The starting design was a nanobody against a STAS domain-containing protein from Mycobacteriaceae.

Target sequence: MTVTSIRSRSADRRRFSIGSTALRVDSRTRGRGRTAHTTVSVSGDIDTVNAAEFAATVRDAACGCSGLVLDLTEVDFMAVDGMSALHAINAQVLRGGVEWCVVASPAVARVLGLCDPEGLIPSARIASLRGAEIA

Starting binder sequence: EVQLVESGGGLVQPGGSLRLSCAASGFPVSDDLMSWVRQAPGKGLEWIGRINTRGDTKYNPSLQSLVTISRDNSKNTLYLQMNSLRAEDTATYYCARTTIIGFTLVIYWGQGTTVTVSS

The two are predicted to dock like this:
């Protein structure tokens, strides 16, 4: 039995920086079995300069996962070039049979509403639990 | 078994300070976005601020000079420091955990702790 990698369900984190901007990408895996999902969290601005590298970084972080959550809640600005990045990610995850969703900030949601009205980029569901324990 | 238990509320005089605590169990507080929200009697929910997994804070601009959010990972506890309290700060204060389970963004709320600012 390994003293297993420090990559336990709750503590496995990785960080990437893109260019000289503050765009940061962290990945983290939660859960086990068929509920195991990799969350890729992004903070900073997605612009015309970094959109392609953002997409490539997310695709690399998603390699080999069974489910992907792209957490853009800390992205306060996304240029429309970010939509091309999201579509590139979508094409790859579809080819790989990976389920995925985006969790949008208000800024990202506005761009999605304008540029993806048919909802080709899947969005996360939202649930609210008061003081509850999940067994 | 996720639990969030707020404490530290009570009666405080105007101009005073108070530090609220949110003891978390079932997850490390450093793993998820943690927020403070309040609800004054007869009013809607008012967002106070949050601390993200990197430790960066963001605050409601109207409260920014009066509040500080911090956490102590060794005690698995989130804090809200409030200064220069006024009657309008009377409210029930809640901490909240935002996390992602599967493809669902899940928000857990505590039961709240009540702060009354009165002379």
């Amino acid at each position: 039995m390994t003293v297993t990698s420090i990559r336990s369900r709750s503590a496995d984190r990785r960080r990437f920086s893109i260019g000289s901007t503050a765009l940061r990408v962290d990945s983290r895996t939660r859960g086990r079995g068929r509920t195991a999902h990799t969350t890729v969290s992004v903070s900073g601005d997605i612009d015309t300069v970094n959109a392609a590298e953002f997409a490539a970084t997310v695709r690399d972080a998603a390699c080999g996962c069974s489910g992907l959550v792209l957490d853009l809640t800390e992205v306060d600005f996304m240029a429309v070039d970010g939509m091309s990045a999201l579509h590139a990610i979508n094409a790859q995850v579809l080819r790989g049979g990976v389920e995925w969703c985006v969790v949008a900030s208000p800024a990202v949601a506005r761009v999605l509403g304008l540029c993806d009205p048919e909802g080709l980029i899947p969005s996360a569901r939202i649930a609210s639990l008061r003081g509850a324990e999940i067994a | 078994e996720v639990q969030l238990v707020e404490s530290g509320g009570g009666l405080v005089q105007p101009g005073g300070s108070l530090r609220l605590s949110c003891a978390a169990s079932g997850f490390p507080v450093s793993d998820d976005l943690m927020s403070w929200v309040r609800q004054a009697p007869g009013k809607g929910l008012e967002w106070i601020g949050r601390i993200n997994t990197r430790g960066d804070t963001k605050y409601n601009p109207s409260l920014q000079s009066l509040v500080t959010i911090s956490r102590d990972n060794s005690k698995n506890t989130l804090y809200l420091q409030m200064n220069s309290l006024r009657a309008e700060d009377t409210a029930t204060y809640y901490c909240a955990r935002t996390t992602i389970i599967g493809f669902t963004l899940v928000i857990y709320w505590g039961q709240g702790t009540t702060v009354t600012v009165s002379s």

All structures and binding outcomes were predicted rather than measured. Residues are numbered sequentially along each chain, not by an antibody scheme.

The binder's CDR3 loop and adjoining framework, from Phe103 to Trp109, paired backbone to backbone with the target between Arg125 and Gly131. Binder Asp31 in CDR1 formed a salt bridge with target Arg28, while Arg50 and Lys58 in CDR2 paired with target Glu74 and Asp76.

## Trial 1: position 104

Binder threonine 104, which hydrogen-bonded to target Arg125 and touched Ile126, was mutated to valine. Predicted affinity was about the same, and the starting design was retained. Valine still touched Arg125 but lacked the hydrogen bond, suggesting that this bond contributed little.

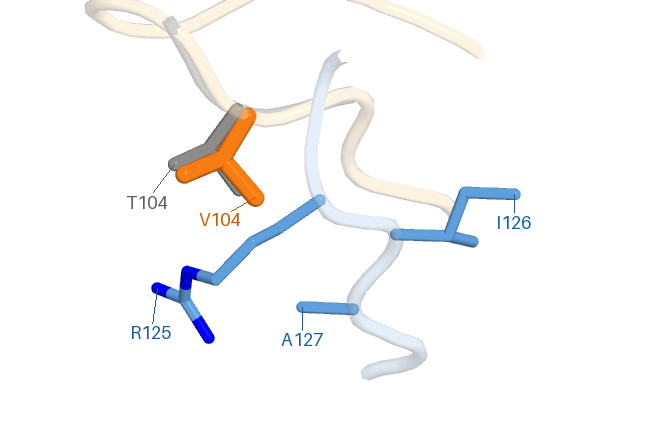
Threonine 104 (gray) to valine (orange), with target Arg125, Ile126 and Ala127 (blue). Here and below, any dashes link polar atoms that lie close in one sampled model; the text follows the consensus of the predictions, so the two can differ.

## Trial 2: position 54

Binder arginine 54, which lay against target Arg24 and hydrogen-bonded to Ser43, was mutated to tyrosine. This greatly helped predicted binding, and the variant became the current lead. Tyrosine packed against target Arg15 and Arg24, probably replacing charge repulsion with favorable ring contacts. Binder Asp32, Asn52 and Thr53 also gained polar contacts with target Arg28, Glu74 and Arg15, respectively.

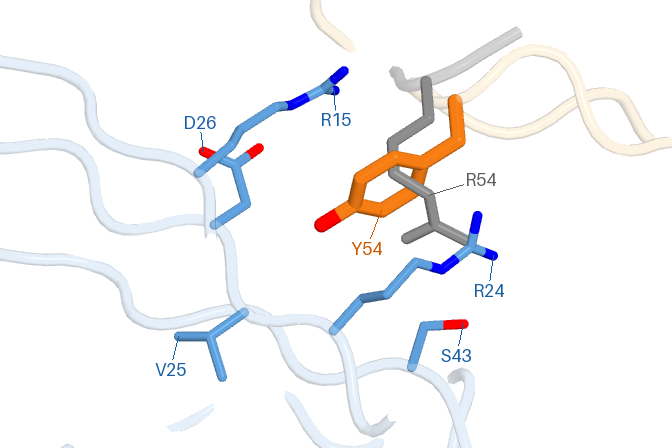
Arginine 54 to tyrosine, with target Arg15, Arg24 and Ser43.

## Trial 3: position 98

Threonine 98 in CDR3, which had no consistent target contact, was mutated to glutamine. Computed binding went up, and the mutation joined Tyr54 in the current lead. Glutamine hydrogen-bonded to target Thr73, presumably because its longer side chain spanned the gap.

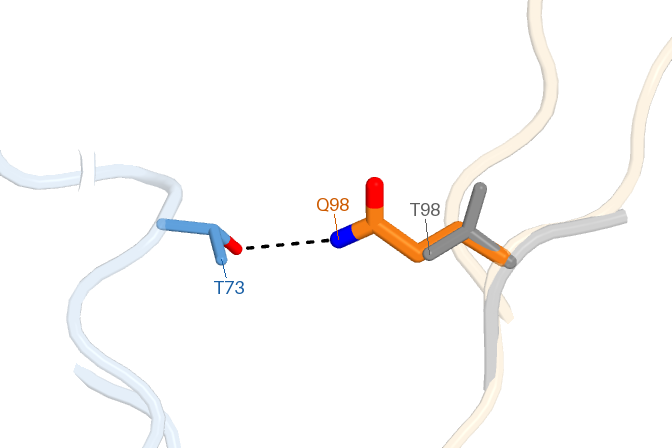
Threonine 98 to glutamine, with target Thr73.

## Trial 4: position 33

Leucine 33 in CDR1, which touched target Glu74, was mutated to proline. Modelled association was on par with the current lead, so leucine stayed. That contact and binder Asn52's hydrogen bond to Glu74 both disappeared, suggesting that neither was essential.

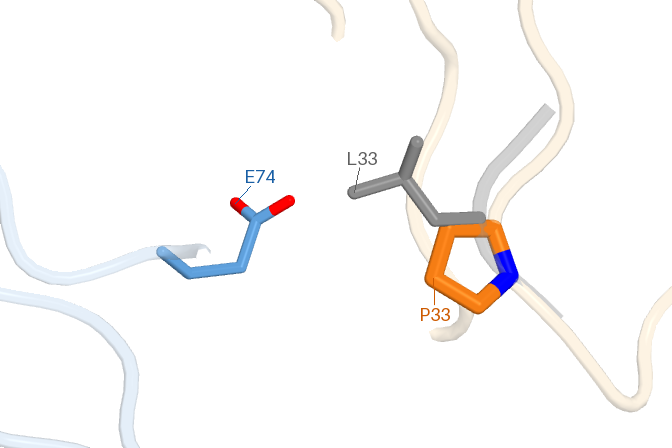
Leucine 33 to proline, with target Glu74.

## Trial 5: position 104

Binder threonine 104, resting against target Arg125 and Ile126, was mutated to glutamine. Predicted affinity was far lower than the current lead's. Glutamine touched target Ala127 instead, and its longer, unbranched side chain may have suited the paired strand less well.

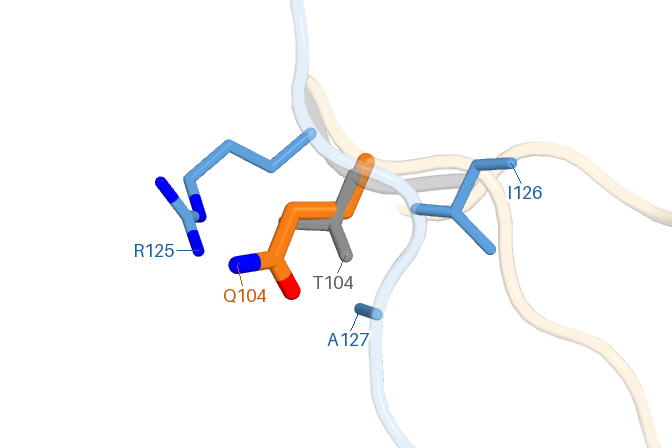
Threonine 104 to glutamine, with target Arg125, Ile126 and Ala127.

## Trial 6: position 54

Binder tyrosine 54, packed against target Arg15 and Arg24, was mutated to valine. This greatly hurt predicted binding. Valine touched only Arg15, and binder Thr53 lost its hydrogen bonds to that residue. Valine was probably too short to cover both arginines.

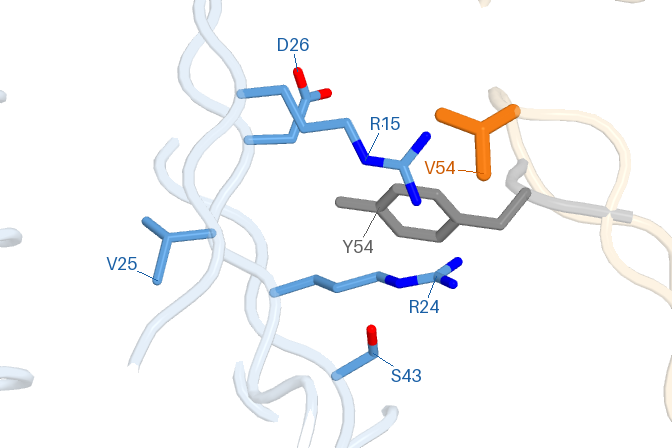
Tyrosine 54 to valine, with target Arg15 and Arg24.

## Trial 7: position 105

Binder leucine 105, which touched target Val103 and Ile126 and made backbone hydrogen bonds with Arg125 and Ala127, was mutated to aspartate. Computed binding fell sharply. The binder shifted, and aspartate kept only the Ile126 contact. Placing a charge on this hydrophobic patch likely disrupted the strand pairing.

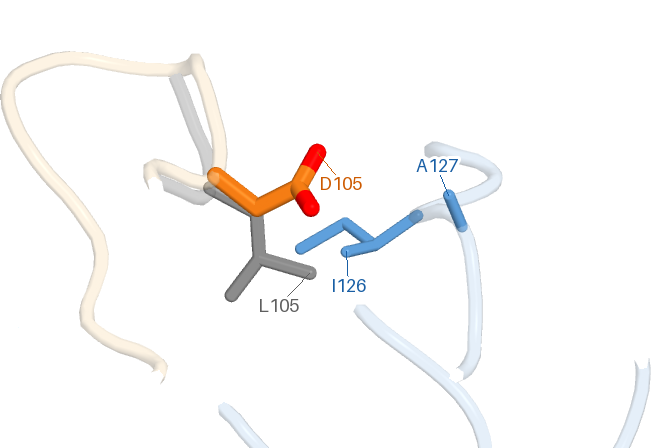
Leucine 105 to aspartate, with target Ile126 and Ala127 and the old binder overlaid on the new pose.

## Trial 8: position 54

Binder tyrosine 54, lying against target Arg15 and Arg24, was mutated to glutamine. Modelled association was strongly disfavored relative to the current lead. Glutamine only grazed these arginines and Asp26, suggesting that a flexible amide could not replace the ring's broad surface.

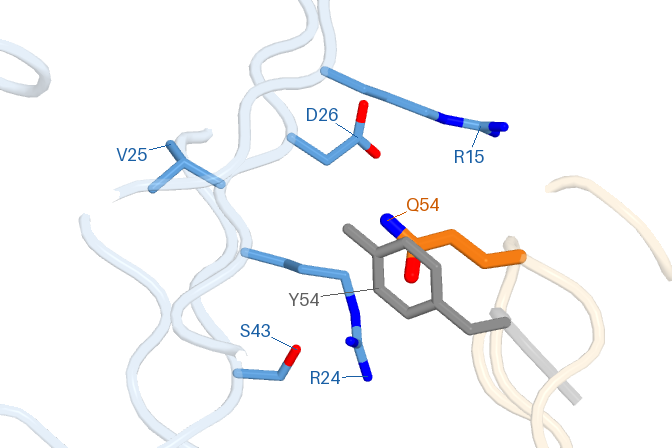
Tyrosine 54 to glutamine, with target Arg15, Arg24 and Asp26.

## Trial 9: position 103

Binder phenylalanine 103, nestled among target His37, Gly67, Val69, Glu99, Trp100 and Cys101, was mutated to glutamine. Predicted affinity was far lower. Glutamine hydrogen-bonded to the Glu99 backbone but no longer reached His37 or Gly67. The new bond apparently could not repay the lost aromatic packing.

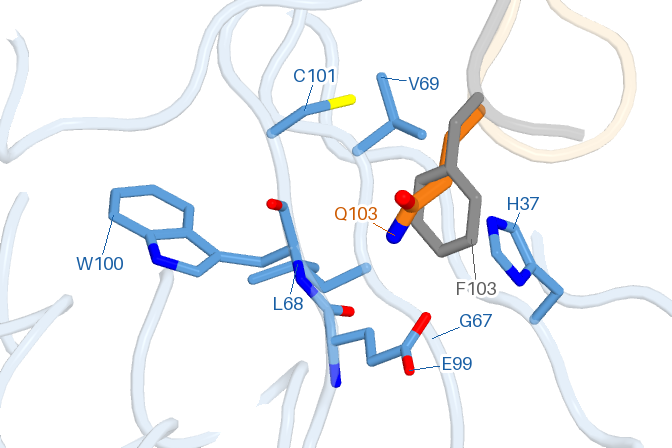
Phenylalanine 103 to glutamine, with target His37, Gly67, Val69 and Glu99.

## Trial 10: position 54

Binder tyrosine 54, in contact with target Arg15 and Arg24, was mutated back to arginine. This hurt predicted binding. Arginine touched both residues and formed a salt bridge with target Asp26, which may have partly offset repulsion between the positive charges.

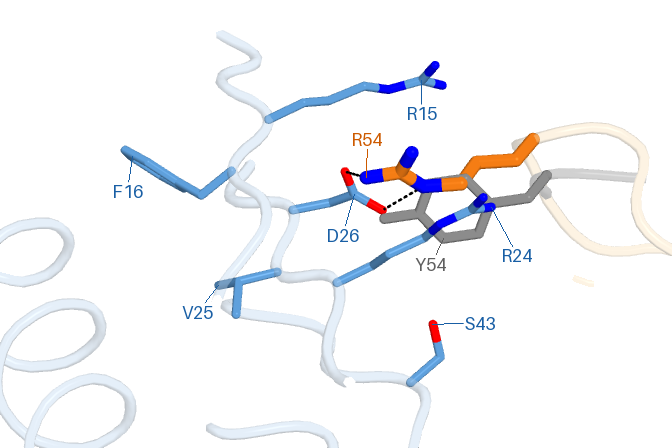
Tyrosine 54 to arginine, with target Arg15, Arg24 and Asp26.

## Trial 11: position 107

Binder isoleucine 107, whose backbone paired with target Ala127 and Leu129, was mutated to tyrosine. Computed binding was essentially flat, so isoleucine stayed. Tyrosine kept the pairing and added contact with target Ile126, suggesting that this position worked mainly through its backbone.

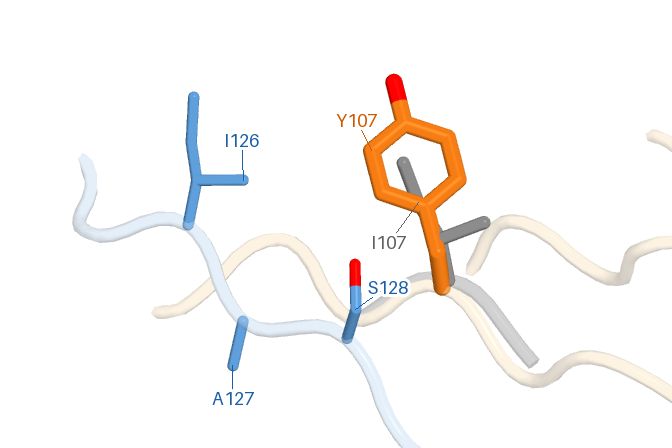
Isoleucine 107 to tyrosine, with target Ile126, Ala127 and Ser128.

## Trial 12: position 103

Binder phenylalanine 103, in the target pocket that included His37, Val69 and Glu99, was mutated to lysine. Modelled association was strongly disfavored. Lysine formed a salt bridge with Glu99 but lost contact with target His37, Gly67, Val69 and Trp100. Filling the pocket seemed to matter more than pairing charges.

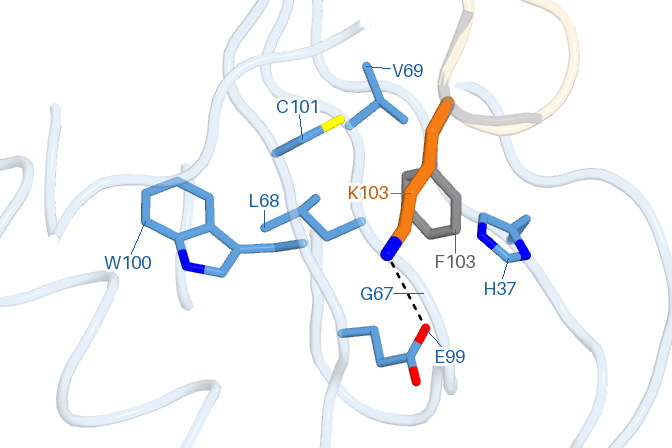
Phenylalanine 103 to lysine, with target His37, Val69, Glu99 and Trp100.

## Trial 13: position 56

Aspartate 56 in CDR2, which formed a salt bridge with target Arg24, was mutated to isoleucine. Predicted affinity was lower. Isoleucine merely brushed Arg24, and the lost charge pair was the likely cause, although binder Asp31 also lost its bridge to target Arg13.

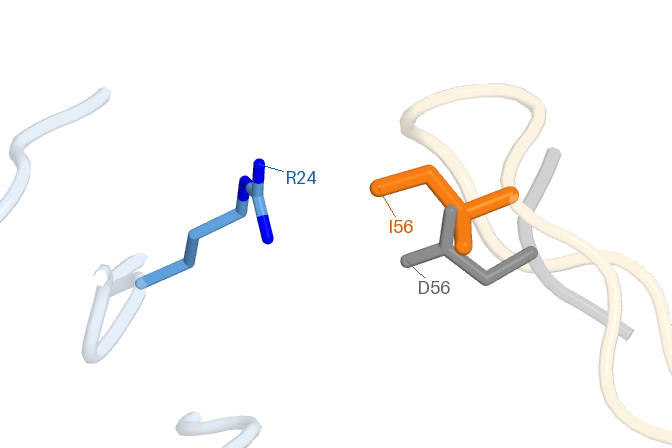
Aspartate 56 to isoleucine, with target Arg24.

## Trial 14: position 105

Binder leucine 105, seated on target Val103 and Ile126, was mutated to phenylalanine. This hurt predicted binding. The ring kept those contacts and reached target Thr73, which lost its hydrogen bond to binder Gln98, possibly through crowding.

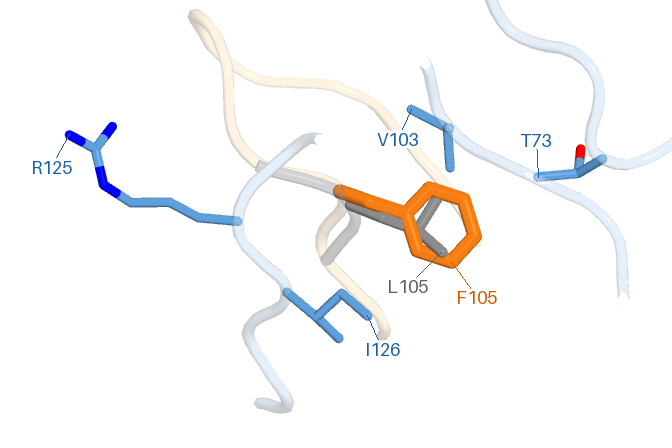
Leucine 105 to phenylalanine, with target Thr73, Val103 and Ile126.

## Trial 15: position 104

Binder threonine 104, touching target Arg125 and Ile126, was again mutated to valine, now alongside Tyr54 and Gln98. Computed binding went down. Valine retained only the Ile126 contact. The contacts did not clearly explain why this mutation had been neutral in the starting design.

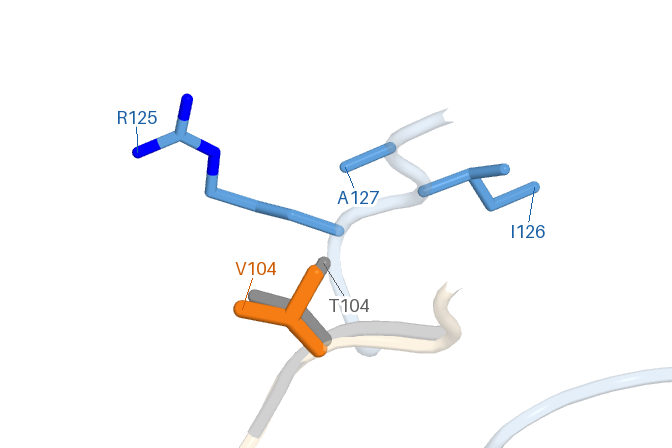
Threonine 104 to valine, with target Arg125, Ile126 and Ala127.

## Trial 16: position 105

Binder leucine 105, packed against target Val103 and Ile126, was mutated to isoleucine. Modelled association was strongly disfavored. Isoleucine kept the packing and backbone bonds and also touched target Ala124, while binder Gln98 lost its bond to target Thr73. Branching nearer the backbone may have fitted poorly, but the contacts left the size of the loss unexplained.

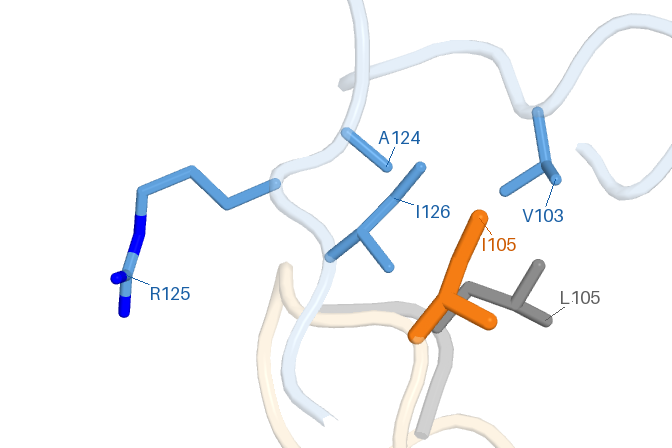
Leucine 105 to isoleucine, with target Val103, Ala124 and Ile126.

## Trial 17: position 53

Threonine 53 in CDR2, whose side chain and backbone hydrogen-bonded to target Arg15, was mutated to tyrosine. Predicted affinity was lower. Tyrosine kept the backbone bond and touched target Asp26 and Ser41, which apparently did not compensate for the lost side-chain bond.

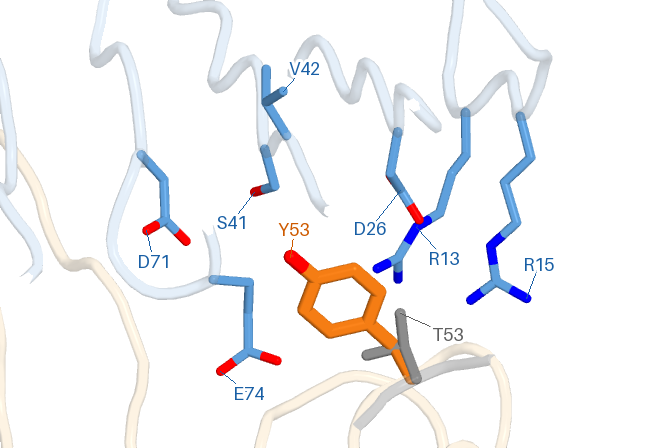
Threonine 53 to tyrosine, with target Arg15, Asp26 and Ser41.

## Final design

The best design combined arginine 54 to tyrosine with threonine 98 to glutamine. It was predicted to bind far better than the starting design, with moderate confidence in the modelled interface.

Final binder sequence: EVQLVESGGGLVQPGGSLRLSCAASGFPVSDDLMSWVRQAPGKGLEWIGRINTYGDTKYNPSLQSLVTISRDNSKNTLYLQMNSLRAEDTATYYCARQTIIGFTLVIYWGQGTTVTVSS

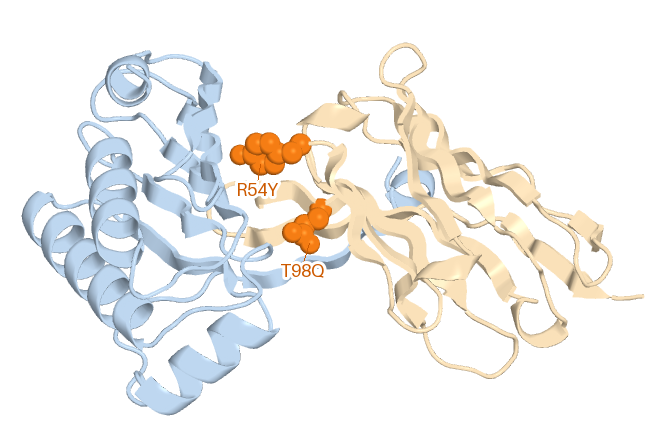
The final complex, with the target pale blue, the binder pale orange, and binder Tyr54 and Gln98 as orange spheres.

## What the predictions favor

The predictions favored a CDR3 that paired with the target's Arg125 to Gly131 backbone, with aromatic Phe103 filling the neighboring pocket and Leu105 on the hydrophobic patch. Small, polar threonine was preferred at binder position 104, and glutamine at 98 offered the reach for a hydrogen bond. In CDR2, the target's Arg15 and Arg24 were best met by a neutral aromatic ring at 54, a small hydroxyl side chain at 53 and a negative charge at 56. Binder positions 33 and 107 each tolerated the one substitution tried.

The binder changes predicted to be worth avoiding were polar or charged replacements at 103; charge, extra bulk or altered branching at 105; a long side chain at 104; and small, flexible polar or positively charged residues at 54.